Q: The target is an Apple domain of mouse plasma kallikrein: CHRDIYKGLDMRGSNFNISKTDNIEECQKLCTNNFHCQFFTYATSAFYRPEYRKKCLLKHSASGTPTSIKSADNLVSGFSLKSC

The starting binder is an antibody Fv: VH: EVQLVQSGAEVKKPGASVKVSCKASGYTLTKVMHHWVRQAPGQGLEWIGGIDLSKDTTKYRRKFQGRVTMTADTSTSTVYMELSSLRSEDTAVYYCTRDFEGYNFPNADYWGQGTLVTVSS VL: DVQVTQSPSSLSASVGDRVTITCRSSQSEDEDVDLDSYSWYLHKPGKAPQLLIYGEEIRASGVPDRFSGSGSGTDFTLTISSLQPEDFATYYCLQSDLNTATFGQGTKVEIK

Predicted complex (target, then binder):
Amino acid sequence: CHRDIYKGLDMRGSNFNISKTDNIEECQKLCTNNFHCQFFTYATSAFYRPEYRKKCLLKHSASGTPTSIKSADNLVSGFSLKSC
Amino acid sequence: EVQLVQSGAEVKKPGASVKVSCKASGYTLTKVMHHWVRQAPGQGLEWIGGIDLSKDTTKYRRKFQGRVTMTADTSTSTVYMELSSLRSEDTAVYYCTRDFEGYNFPNADYWGQGTLVTVSS
Amino acid sequence: DVQVTQSPSSLSASVGDRVTITCRSSQSEDEDVDLDSYSWYLHKPGKAPQLLIYGEEIRASGVPDRFSGSGSGTDFTLTISSLQPEDFATYYCLQSDLNTATFGQGTKVEIK
């Protein structure tokens, strides 16, 4: 169970859903409630590309963990809490 | 049950416009995006654009910018695509489709039956 | 615009064969934001396309488990583990993001 929130990180994998949420907690809740979602990346309202601000990217991978991790300003990543 | 029913075949002359309708049933029109895809004879599938009614936004492939308009009428649960300044290369079967509820990617799970538009002199 | 290239353009196979189709996107893995989603469609003449795989690996509802997808970076594969008579069709990959979607040119799978 990985409860931590990772600011300034893009946890990469297979994107299958993108939704607007008001905050990261809502994004994590969407991931936790989605059967396929294992981890997510959320773009804050300060993200440099306006069209992606407050966007919640739901992701998965074959291993259940990110395939790569990249530093990125105003992205926040985390894991599904369904195993908690 | 989800259904998308499109208007009938059209024959047009070069320079004219065509407006294809797509009537949706079995779901709430404003909960998903709708897209239009075409296939010209002997060619592959080509995405034209999409409409998101919840955000009142449209997105079009660059080659169609200025010639395509996508609209909807929520009172009749119908989406429309209008293509203007028609040329012979616009001859194709045009499909409407919806994506999964809650997704913004064109993950098109239901499709209309297709509308043949023929552009000839 | 992103370019999406499928390989092969066509193939001949028999019922029971394992078939693999690849899709390559011109998008870079080094993009600042990982925004892309990849999906696979089946298309038969006179019928509407059918979604098989979305999110690179997730089978759409009702799609048999002989269909599987995988991906790495800009290279993605669709595998049919044991080809059935109803699987002879043209297959398309689709790359999408918030702004656009781009189909590959298609792969026609024919009876040998």
């Amino acid at each position: 169970c990985h409860r931590d929130i990772y600011k300034g990180l893009d946890m990469r994998g297979s994107n299958f859903n993108i939704s607007k949420t008001d905050n990261i907690e809502e994004c994590q809740k969407l991931c936790t409630n989605n059967f396929h979602c294992q981890f997510f990346t959320y773009a804050t309202s300060a993200f440099y590309r306006p069209e992606y601000r407050k966007k919640c990217l739901l992701k998965h991978s074959a291993s259940g963990t990110p395939t790569s991790i990249k530093s990125a300003d105003n992205l926040v990543s985390g894991f599904s809490l369904k195993s908690c | 049950e989800v259904q998308l029913v499109q208007s009938g075949a059209e024959v047009k002359k070069p320079g004219a416009s065509v407006k294809v309708s797509c009537k949706a049933s079995g779901y709430t029109l404003t909960k998903v995006m709708h897209h239009w895809v075409r296939q010209a004879p002997g060619q592959g599938l080509e995405w034209i654009g999409g409409i998101d009614l919840s955000k009142d936004t449209t997105k079009y492939r660059r080659k169609f910018q200025g010639r395509v308009t996508m609209t909807a009428d929520t009172s009749t649960s119908t989406v429309y695509m209008e293509l203007s300044s028609l040329r012979s290369e616009d001859t194709a079967v045009y499909y409407c489709t919806r994506d999964f509820e809650g997704y913004n990617f064109p993950n098109a799970d239901y499709w209309g039956q297709g509308t043949l538009v023929t552009v000839s002199s | 615009d992103v370019q999406v290239t499928q390989s092969p353009s066509s193939l001949s196979a028999s019922v029971g064969d394992r078939v693999t189709i690849t899709c390559r996107s011109s998008q870079s893995e080094d993009e600042d934001v990982d925004l892309d989603s990849y999906s696979w469609y089946l298309h038969k003449p006179g019928k509407a396309p059918q979604l098989l795989i979305y999110g690179e690996e997730i089978r759409a509802s009702g799609v048999p488990d002989r269909f599987s997808g995988s991906g790495s970076g800009t290279d993605f594969t669709l595998t049919i583990s044991s080809l059935q008579p109803e699987d002879f069709a043209t297959y398309y990959c689709l790359q999408s993001d918030l702004n656009t979607a781009t189909f590959g040119q298609g792969t026609k799978v024919e009876i040998k």

Where do they meet?

A: The site is mostly strands, centred on the target's Arg12 to Lys20 and flanked by its Arg49, Tyr52, Lys55 and His60. Heavy CDR3 lies against Phe16, Asn17 and Ile18. An acidic light CDR1 reaches Arg12 and Asn15, light CDR2 covers Phe16 and His60, and light CDR3 meets Ile18 and Tyr52.

Binder residues are marked heavy or light and numbered sequentially along each chain; unmarked residues are the target's. All structures and binding changes here are computed predictions, not measurements.

Q: What comes of the first round, heavy F100P/N104D with light E57D?

A: Computed binding is about the same, so the starting design remains the incumbent, the best so far. Heavy Asp104 stays against Ile18, as the asparagine does, and adds a salt bridge to Lys55. Light Asp57 hydrogen-bonds to His60 instead of packing against it, and heavy position 100 has no stable target contact either way. The added polar contacts bring no net benefit in this combination.

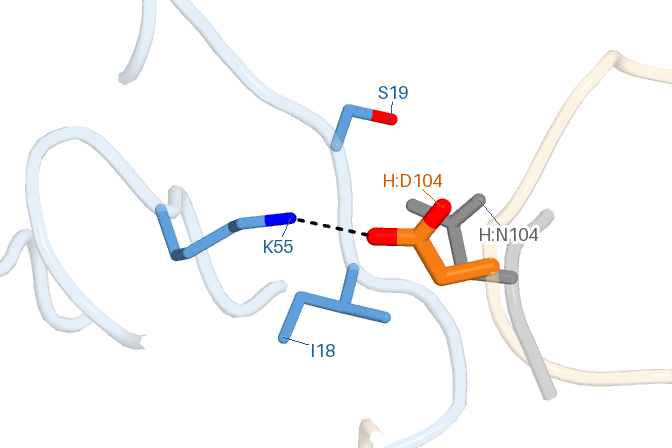
Heavy N104D is shown with the old side chain gray, the new one orange, and target Ile18, Ser19 and Lys55 blue. Only one of the repeated predictions is pictured each time, with dashes for its possible hydrogen bonds; the text follows the consensus of the predictions, so the two can differ.

Q: And heavy N104E with light E29D/I58L?

A: This is a predicted gain, and all three substitutions carry forward. Heavy Glu104 keeps the Ile18 contact, reaches Ser19 and pairs with Lys55. Light Asp29 turns a glancing contact with Arg12 into a salt bridge and a backbone hydrogen bond, while light Leu58 keeps the isoleucine's partners. Matching acids to basic target residues may help, but no substitution is isolated.

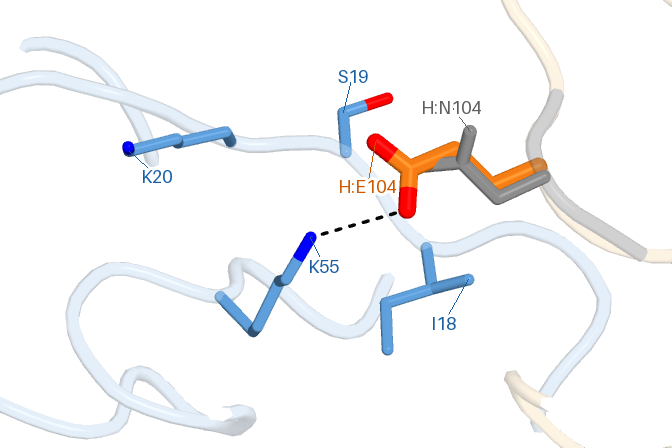
Heavy N104E appears with target Ile18, Ser19, Lys20 and Lys55.

Q: What about light E31D/L58I?

A: The predicted effect is neutral, and the incumbent stays. The shorter light Asp31 keeps a backbone hydrogen bond to Arg12 but loses the glutamate's links to Arg49 and Lys70. At light position 58, both isomers rest against Phe16, His36 and His60, suggesting that this aromatic patch accepts either shape.

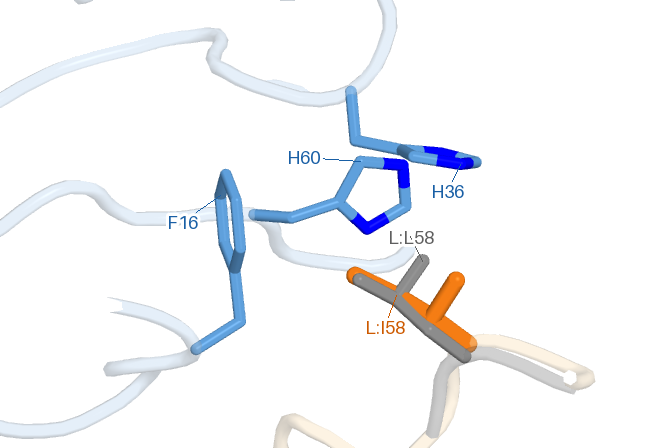
Light L58I appears with target Phe16, His36 and His60.

Q: How does light D36T/L98I fare?

A: Predicted affinity increases, making this the incumbent. Light position 36 binds Asn15 through its backbone, so threonine removes a charge while preserving that bond. Light Ile98 still touches Ile18 and Tyr52, but exchanges Lys55 for Glu51. Either the reduced charge or the differently branched side chain could be responsible.

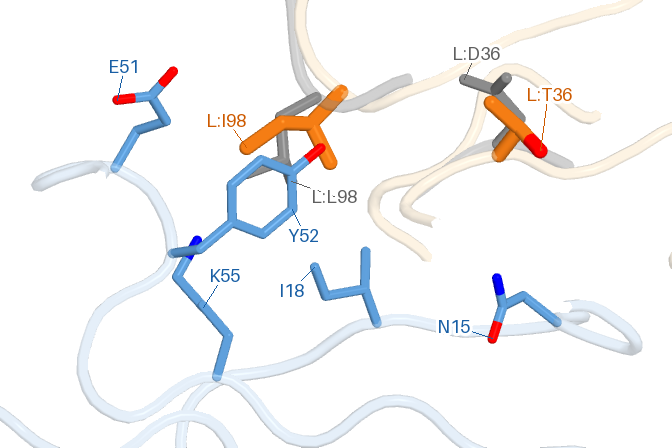
Light D36T/L98I is shown with target Asn15, Ile18, Glu51, Tyr52 and Lys55.

Q: What does heavy D99N/D109A do?

A: Computed binding holds level, and neither substitution is kept. Two acids leave heavy CDR3, at positions with no lasting target contact before or after. Elsewhere, heavy CDR3 gains hydrogen bonds while light CDR1 loses some, which may balance out.

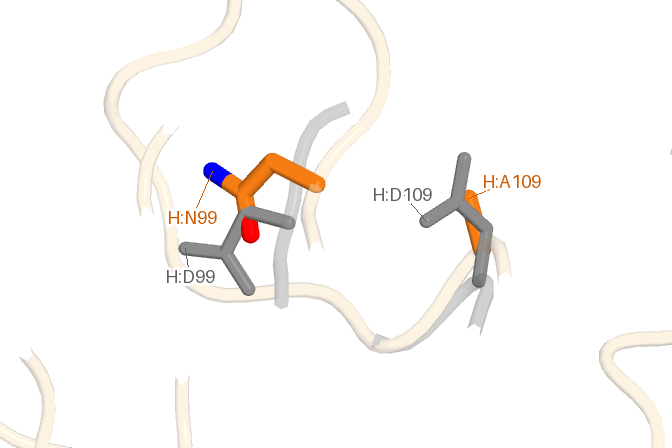
Heavy D99N/D109A is shown with no target residue near enough to draw.

Q: And heavy E104L with light D97A/I98L?

A: By the score it ties with the incumbent, which stays. Heavy Leu104 gives up the Lys55 salt bridge and spreads over Phe16, Asn17 and Ile18, while heavy Phe105 leaves Phe16 and Asn17, so the new packing may simply replace the old. Light Ala97 loses a faint contact with Tyr52, and light Leu98 trades Ile18 for Lys55.

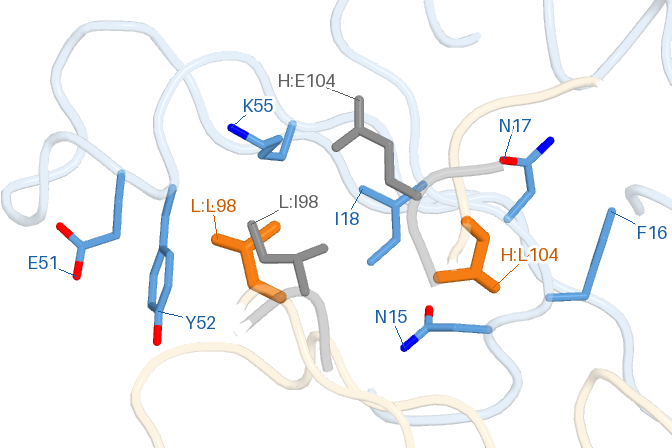
Heavy E104L and light I98L appear with target Asn15, Phe16, Asn17, Ile18, Glu51, Tyr52 and Lys55.

Q: What follows from heavy F100I/D109A?

A: The predicted effect is probably negative, so the pair is dropped. Neither position holds the target steadily in either form. However, heavy Glu104 loses its salt bridge, and light Glu31 loses backbone bonds to Arg12 and Lys70. An indirect effect through the shape of heavy CDR3 is possible.

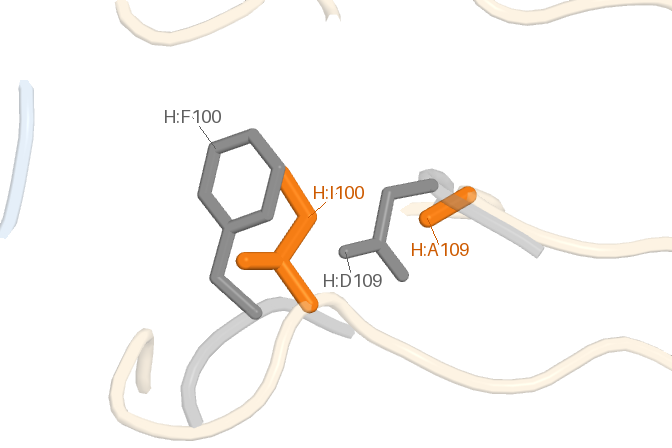
Heavy F100I/D109A is shown with no target residue close enough to include.

Q: How about light D32M/Y54T?

A: Computed binding goes down, and the incumbent stands. Light Met32 replaces a loosely engaged aspartate, packing against Ala72 and Asp73 and bonding to Arg12 through its backbone. In the framework, light Thr54 only grazes Phe16, where the tyrosine packs against it, and heavy Phe105 also loses that ring. Uncovering Phe16 is a plausible cost, though removing the acid may matter too.

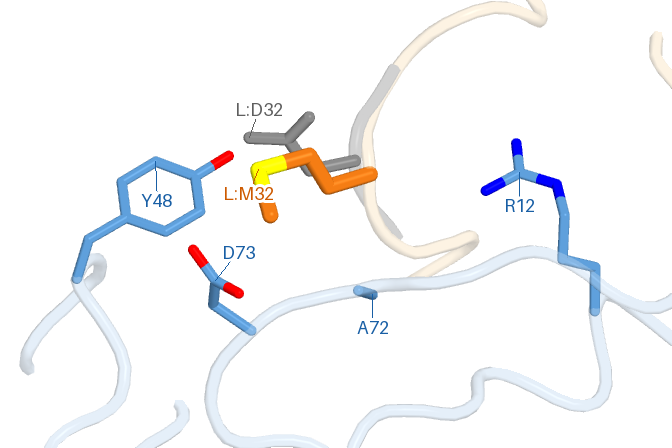
Light D32M appears with target Arg12, Tyr48, Ala72 and Asp73.

Q: What happens with heavy E104L and light D29E?

A: Predicted affinity is essentially unchanged, so neither is adopted. This time heavy Leu104 merely brushes Ile18, and it cannot pair with Lys55. Light Glu29 gains a backbone bond to Arg12, which the incumbent's aspartate now hardly reaches. Another tie without the Lys55 salt bridge suggests that it is dispensable.

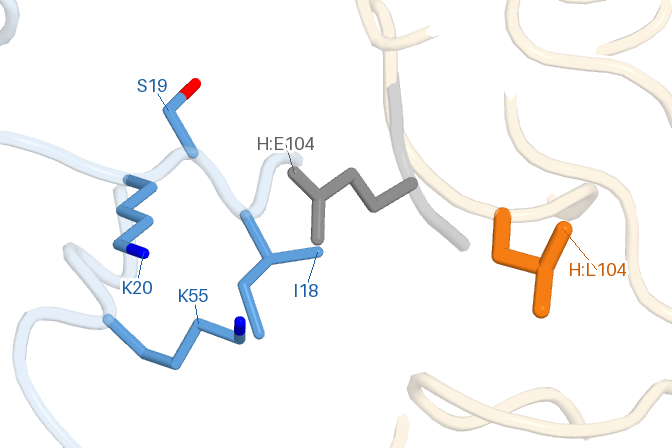
Heavy E104L is shown with target Ile18, Ser19, Lys20 and Lys55.

Q: And light T36D/E57D/L58I?

A: There is no clear predicted change, and the incumbent remains. Light Asp36 keeps the backbone bond to Asn15, light Asp57 keeps hydrogen bonds to His60 and Ala62, and light Ile58 covers the same aromatic patch. Largely preserved contacts fit the level result.

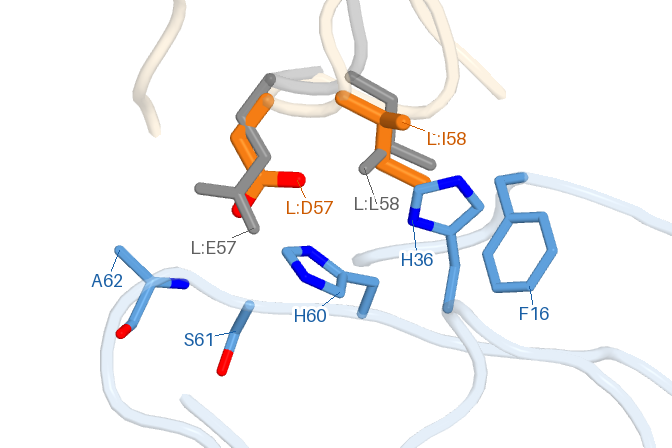
Light E57D/L58I appears with target Phe16, His36, His60, Ser61 and Ala62.

Q: What does heavy K55D/D99N/P106V give?

A: A slight predicted gain, and all three join the incumbent. None of these heavy CDR2 and CDR3 positions has a persistent target contact, old or new, so direct contacts do not explain it. Elsewhere, heavy Phe105 gains Leu57, and light CDR2 gains hydrogen bonds to Ser14 and His60. Altered charge or loop flexibility might act indirectly.

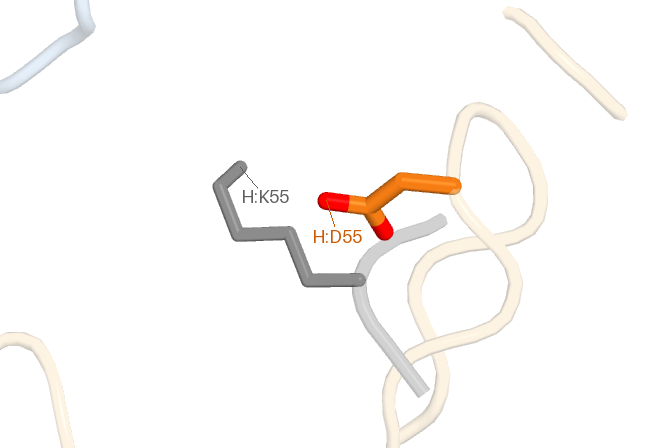
Heavy K55D is shown with no target residue within drawing range.

Q: How does light E56N/E57Y compare?

A: It is inferior by the score and is set aside. Light Asn56 preserves the contacts with Ser14, while light Tyr57 keeps His60 and adds Ser61 and a bond to the Ala62 backbone. Those local contacts do not explain the loss. Removing two acids, or an accompanying shift that takes heavy Tyr103 off Phe16 and Asn17, could contribute.

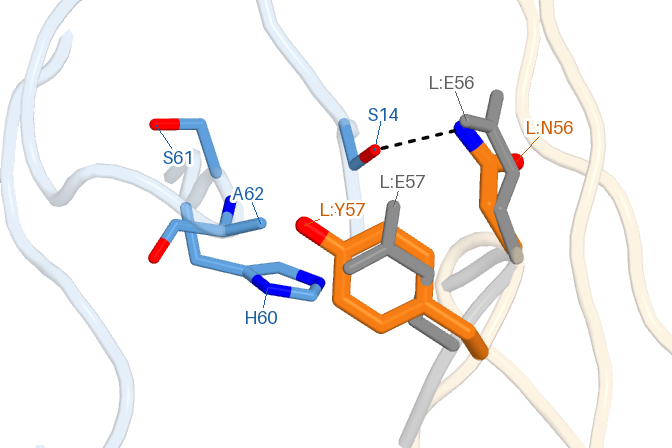
Light E56N/E57Y appears with target Ser14, His60, Ser61 and Ala62.

Q: What about light D32W/I98K?

A: Predicted affinity decreases, leaving the incumbent in place. Light Trp32 lies against Tyr48 and Ala72 but forfeits the aspartate's salt bridge to Arg49. Light Lys98 loses Ile18 and Glu51 and brings a positive charge near the target's Lys55. Both substitutions appear to worsen the charge match.

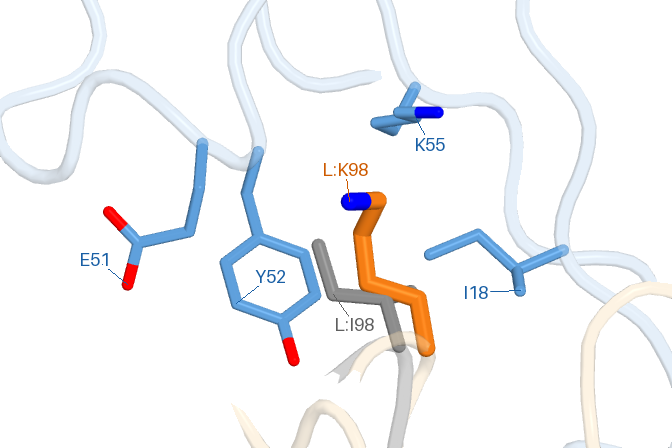
Light I98K is shown with target Ile18, Glu51, Tyr52 and Lys55.

Q: And heavy D52Y with light E56T?

A: Computed binding goes up slightly, and both carry forward. Heavy position 52 makes no steady target contact as either residue. Light Thr56 loses the glutamate's hydrogen bond to Ser14 and scarcely reaches it. The benefit may be indirect, since light Ile98 gains contact with Lys55 and light Asn99 with Glu51.

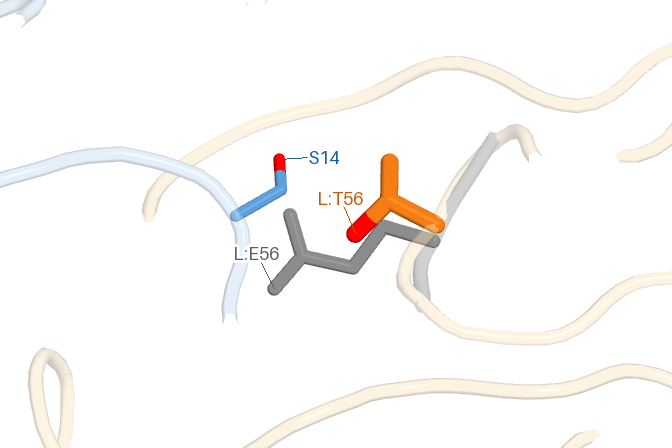
Light E56T appears with target Ser14.

Q: What comes of heavy E104P with light I98L?

A: A predicted loss, so both are discarded. Heavy Pro104 only skims Asn17 and Ile18, whereas the glutamate packs against Ile18. Light Leu98 retains the isoleucine's partners and adds a backbone bond to Tyr52. Proline's constrained backbone may fit poorly beside the target strand, though its effect is not isolated, and light Asp34 also loses a salt bridge to Arg12.

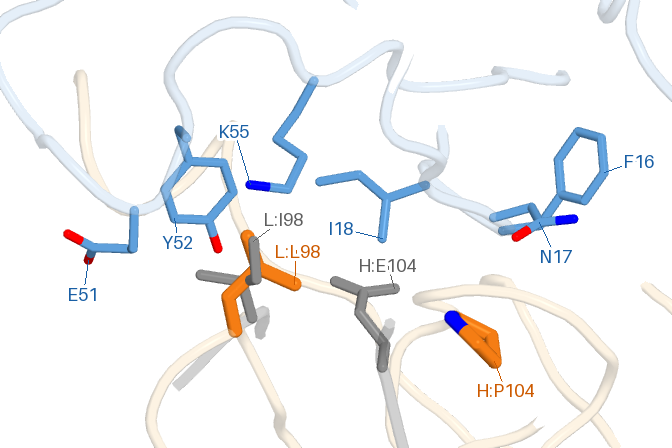
Heavy E104P and light I98L appear with target Phe16, Asn17, Ile18, Glu51, Tyr52 and Lys55.

Q: How do heavy Y52L and light T56E fare?

A: The predicted effect is negative, and the incumbent holds. Light Glu56 recovers its hydrogen bond and packing with Ser14, while heavy Leu52, like the tyrosine, has no stable target contact. In light CDR1, light Asp30 switches its salt bridge from Arg12 to Arg49, and light Asp32 loses Arg49. That rearrangement may outweigh the recovered bond.

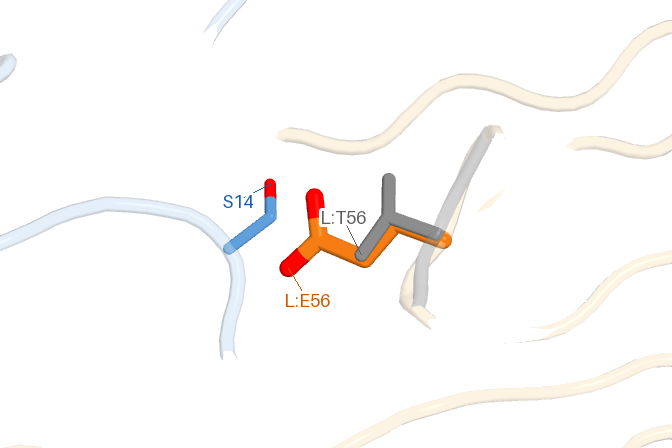
Light T56E is shown with target Ser14.

Q: And light T36Y/T56E?

A: Computed binding goes down, so neither is retained. Light Tyr36 keeps the backbone bond to Asn15, but its ring finds no new partner. Light Glu56 bonds to the backbone of Ser14, which the threonine only grazes, and the light CDR1 salt bridges shift as in the previous round. Both rounds restoring light Glu56 lose, which points toward threonine there, although each includes another substitution.

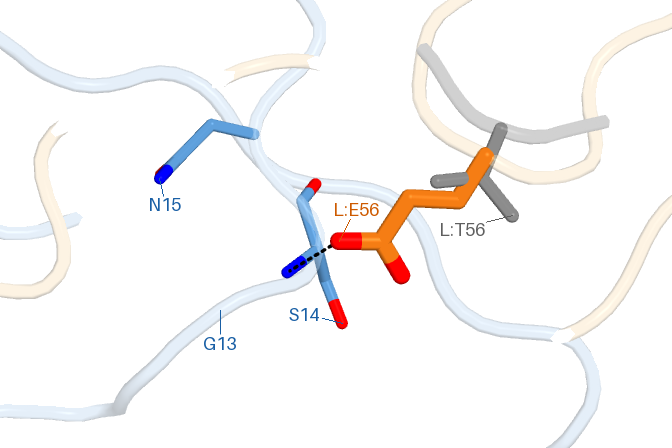
Light T56E appears with target Gly13, Ser14 and Asn15.

Q: Which design is best overall?

A: It carries heavy D52Y/K55D/D99N/N104E/P106V and light E29D/D36T/E56T/I58L/L98I. It is far superior to the start by the score, and its interface is predicted with confidence.

Its sequence is: VH: EVQLVQSGAEVKKPGASVKVSCKASGYTLTKVMHHWVRQAPGQGLEWIGGIYLSDDTTKYRRKFQGRVTMTADTSTSTVYMELSSLRSEDTAVYYCTRNFEGYEFVNADYWGQGTLVTVSS VL: DVQVTQSPSSLSASVGDRVTITCRSSQSDDEDVDLTSYSWYLHKPGKAPQLLIYGTELRASGVPDRFSGSGSGTDFTLTISSLQPEDFATYYCLQSDINTATFGQGTKVEIK

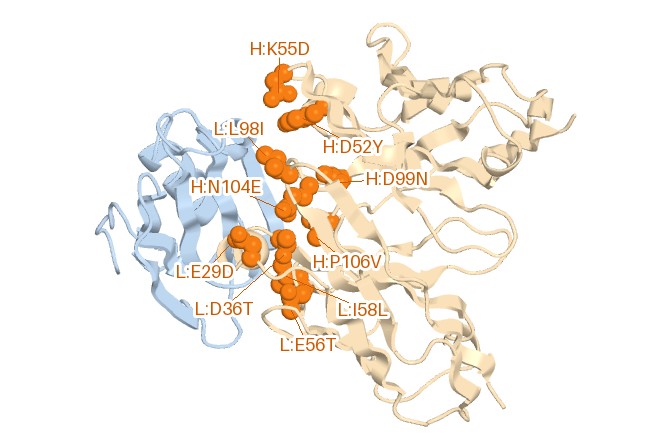
The whole final complex shows the target in pale blue and the binder in pale orange, with side chains that differ from the start as orange spheres.

Q: What does this target want from a binder?

A: The predictions favor an acidic light CDR1, with light Asp30 and light Asp34 pairing with Arg12, and light Glu31 and light Asp32 with Arg49. They also favor aromatic or aliphatic cover: light Tyr54 on Phe16, leucine or isoleucine at light position 58 against Phe16, His36 and His60, light Leu35 on Tyr52, and light Ile98 against Ile18 and Tyr52.

Backbone hydrogen bonds tie heavy Tyr103 to Ile18 and light Thr36 to Asn15, while heavy Glu101 bonds to Asn17 and either acid at light position 57 can bond to His60. Heavy Glu104 ends up against Ile18 without its salt bridge, and leucine seems tolerated there. Threonine appears preferable at light position 56.

The predictions disfavor combinations that put lysine at light position 98 or proline at heavy position 104, shrink light Tyr54, swap light Asp32 for a hydrophobic residue, or place tyrosine at light position 36 or 57. Because the substitutions come in groups, each individual preference remains an inference.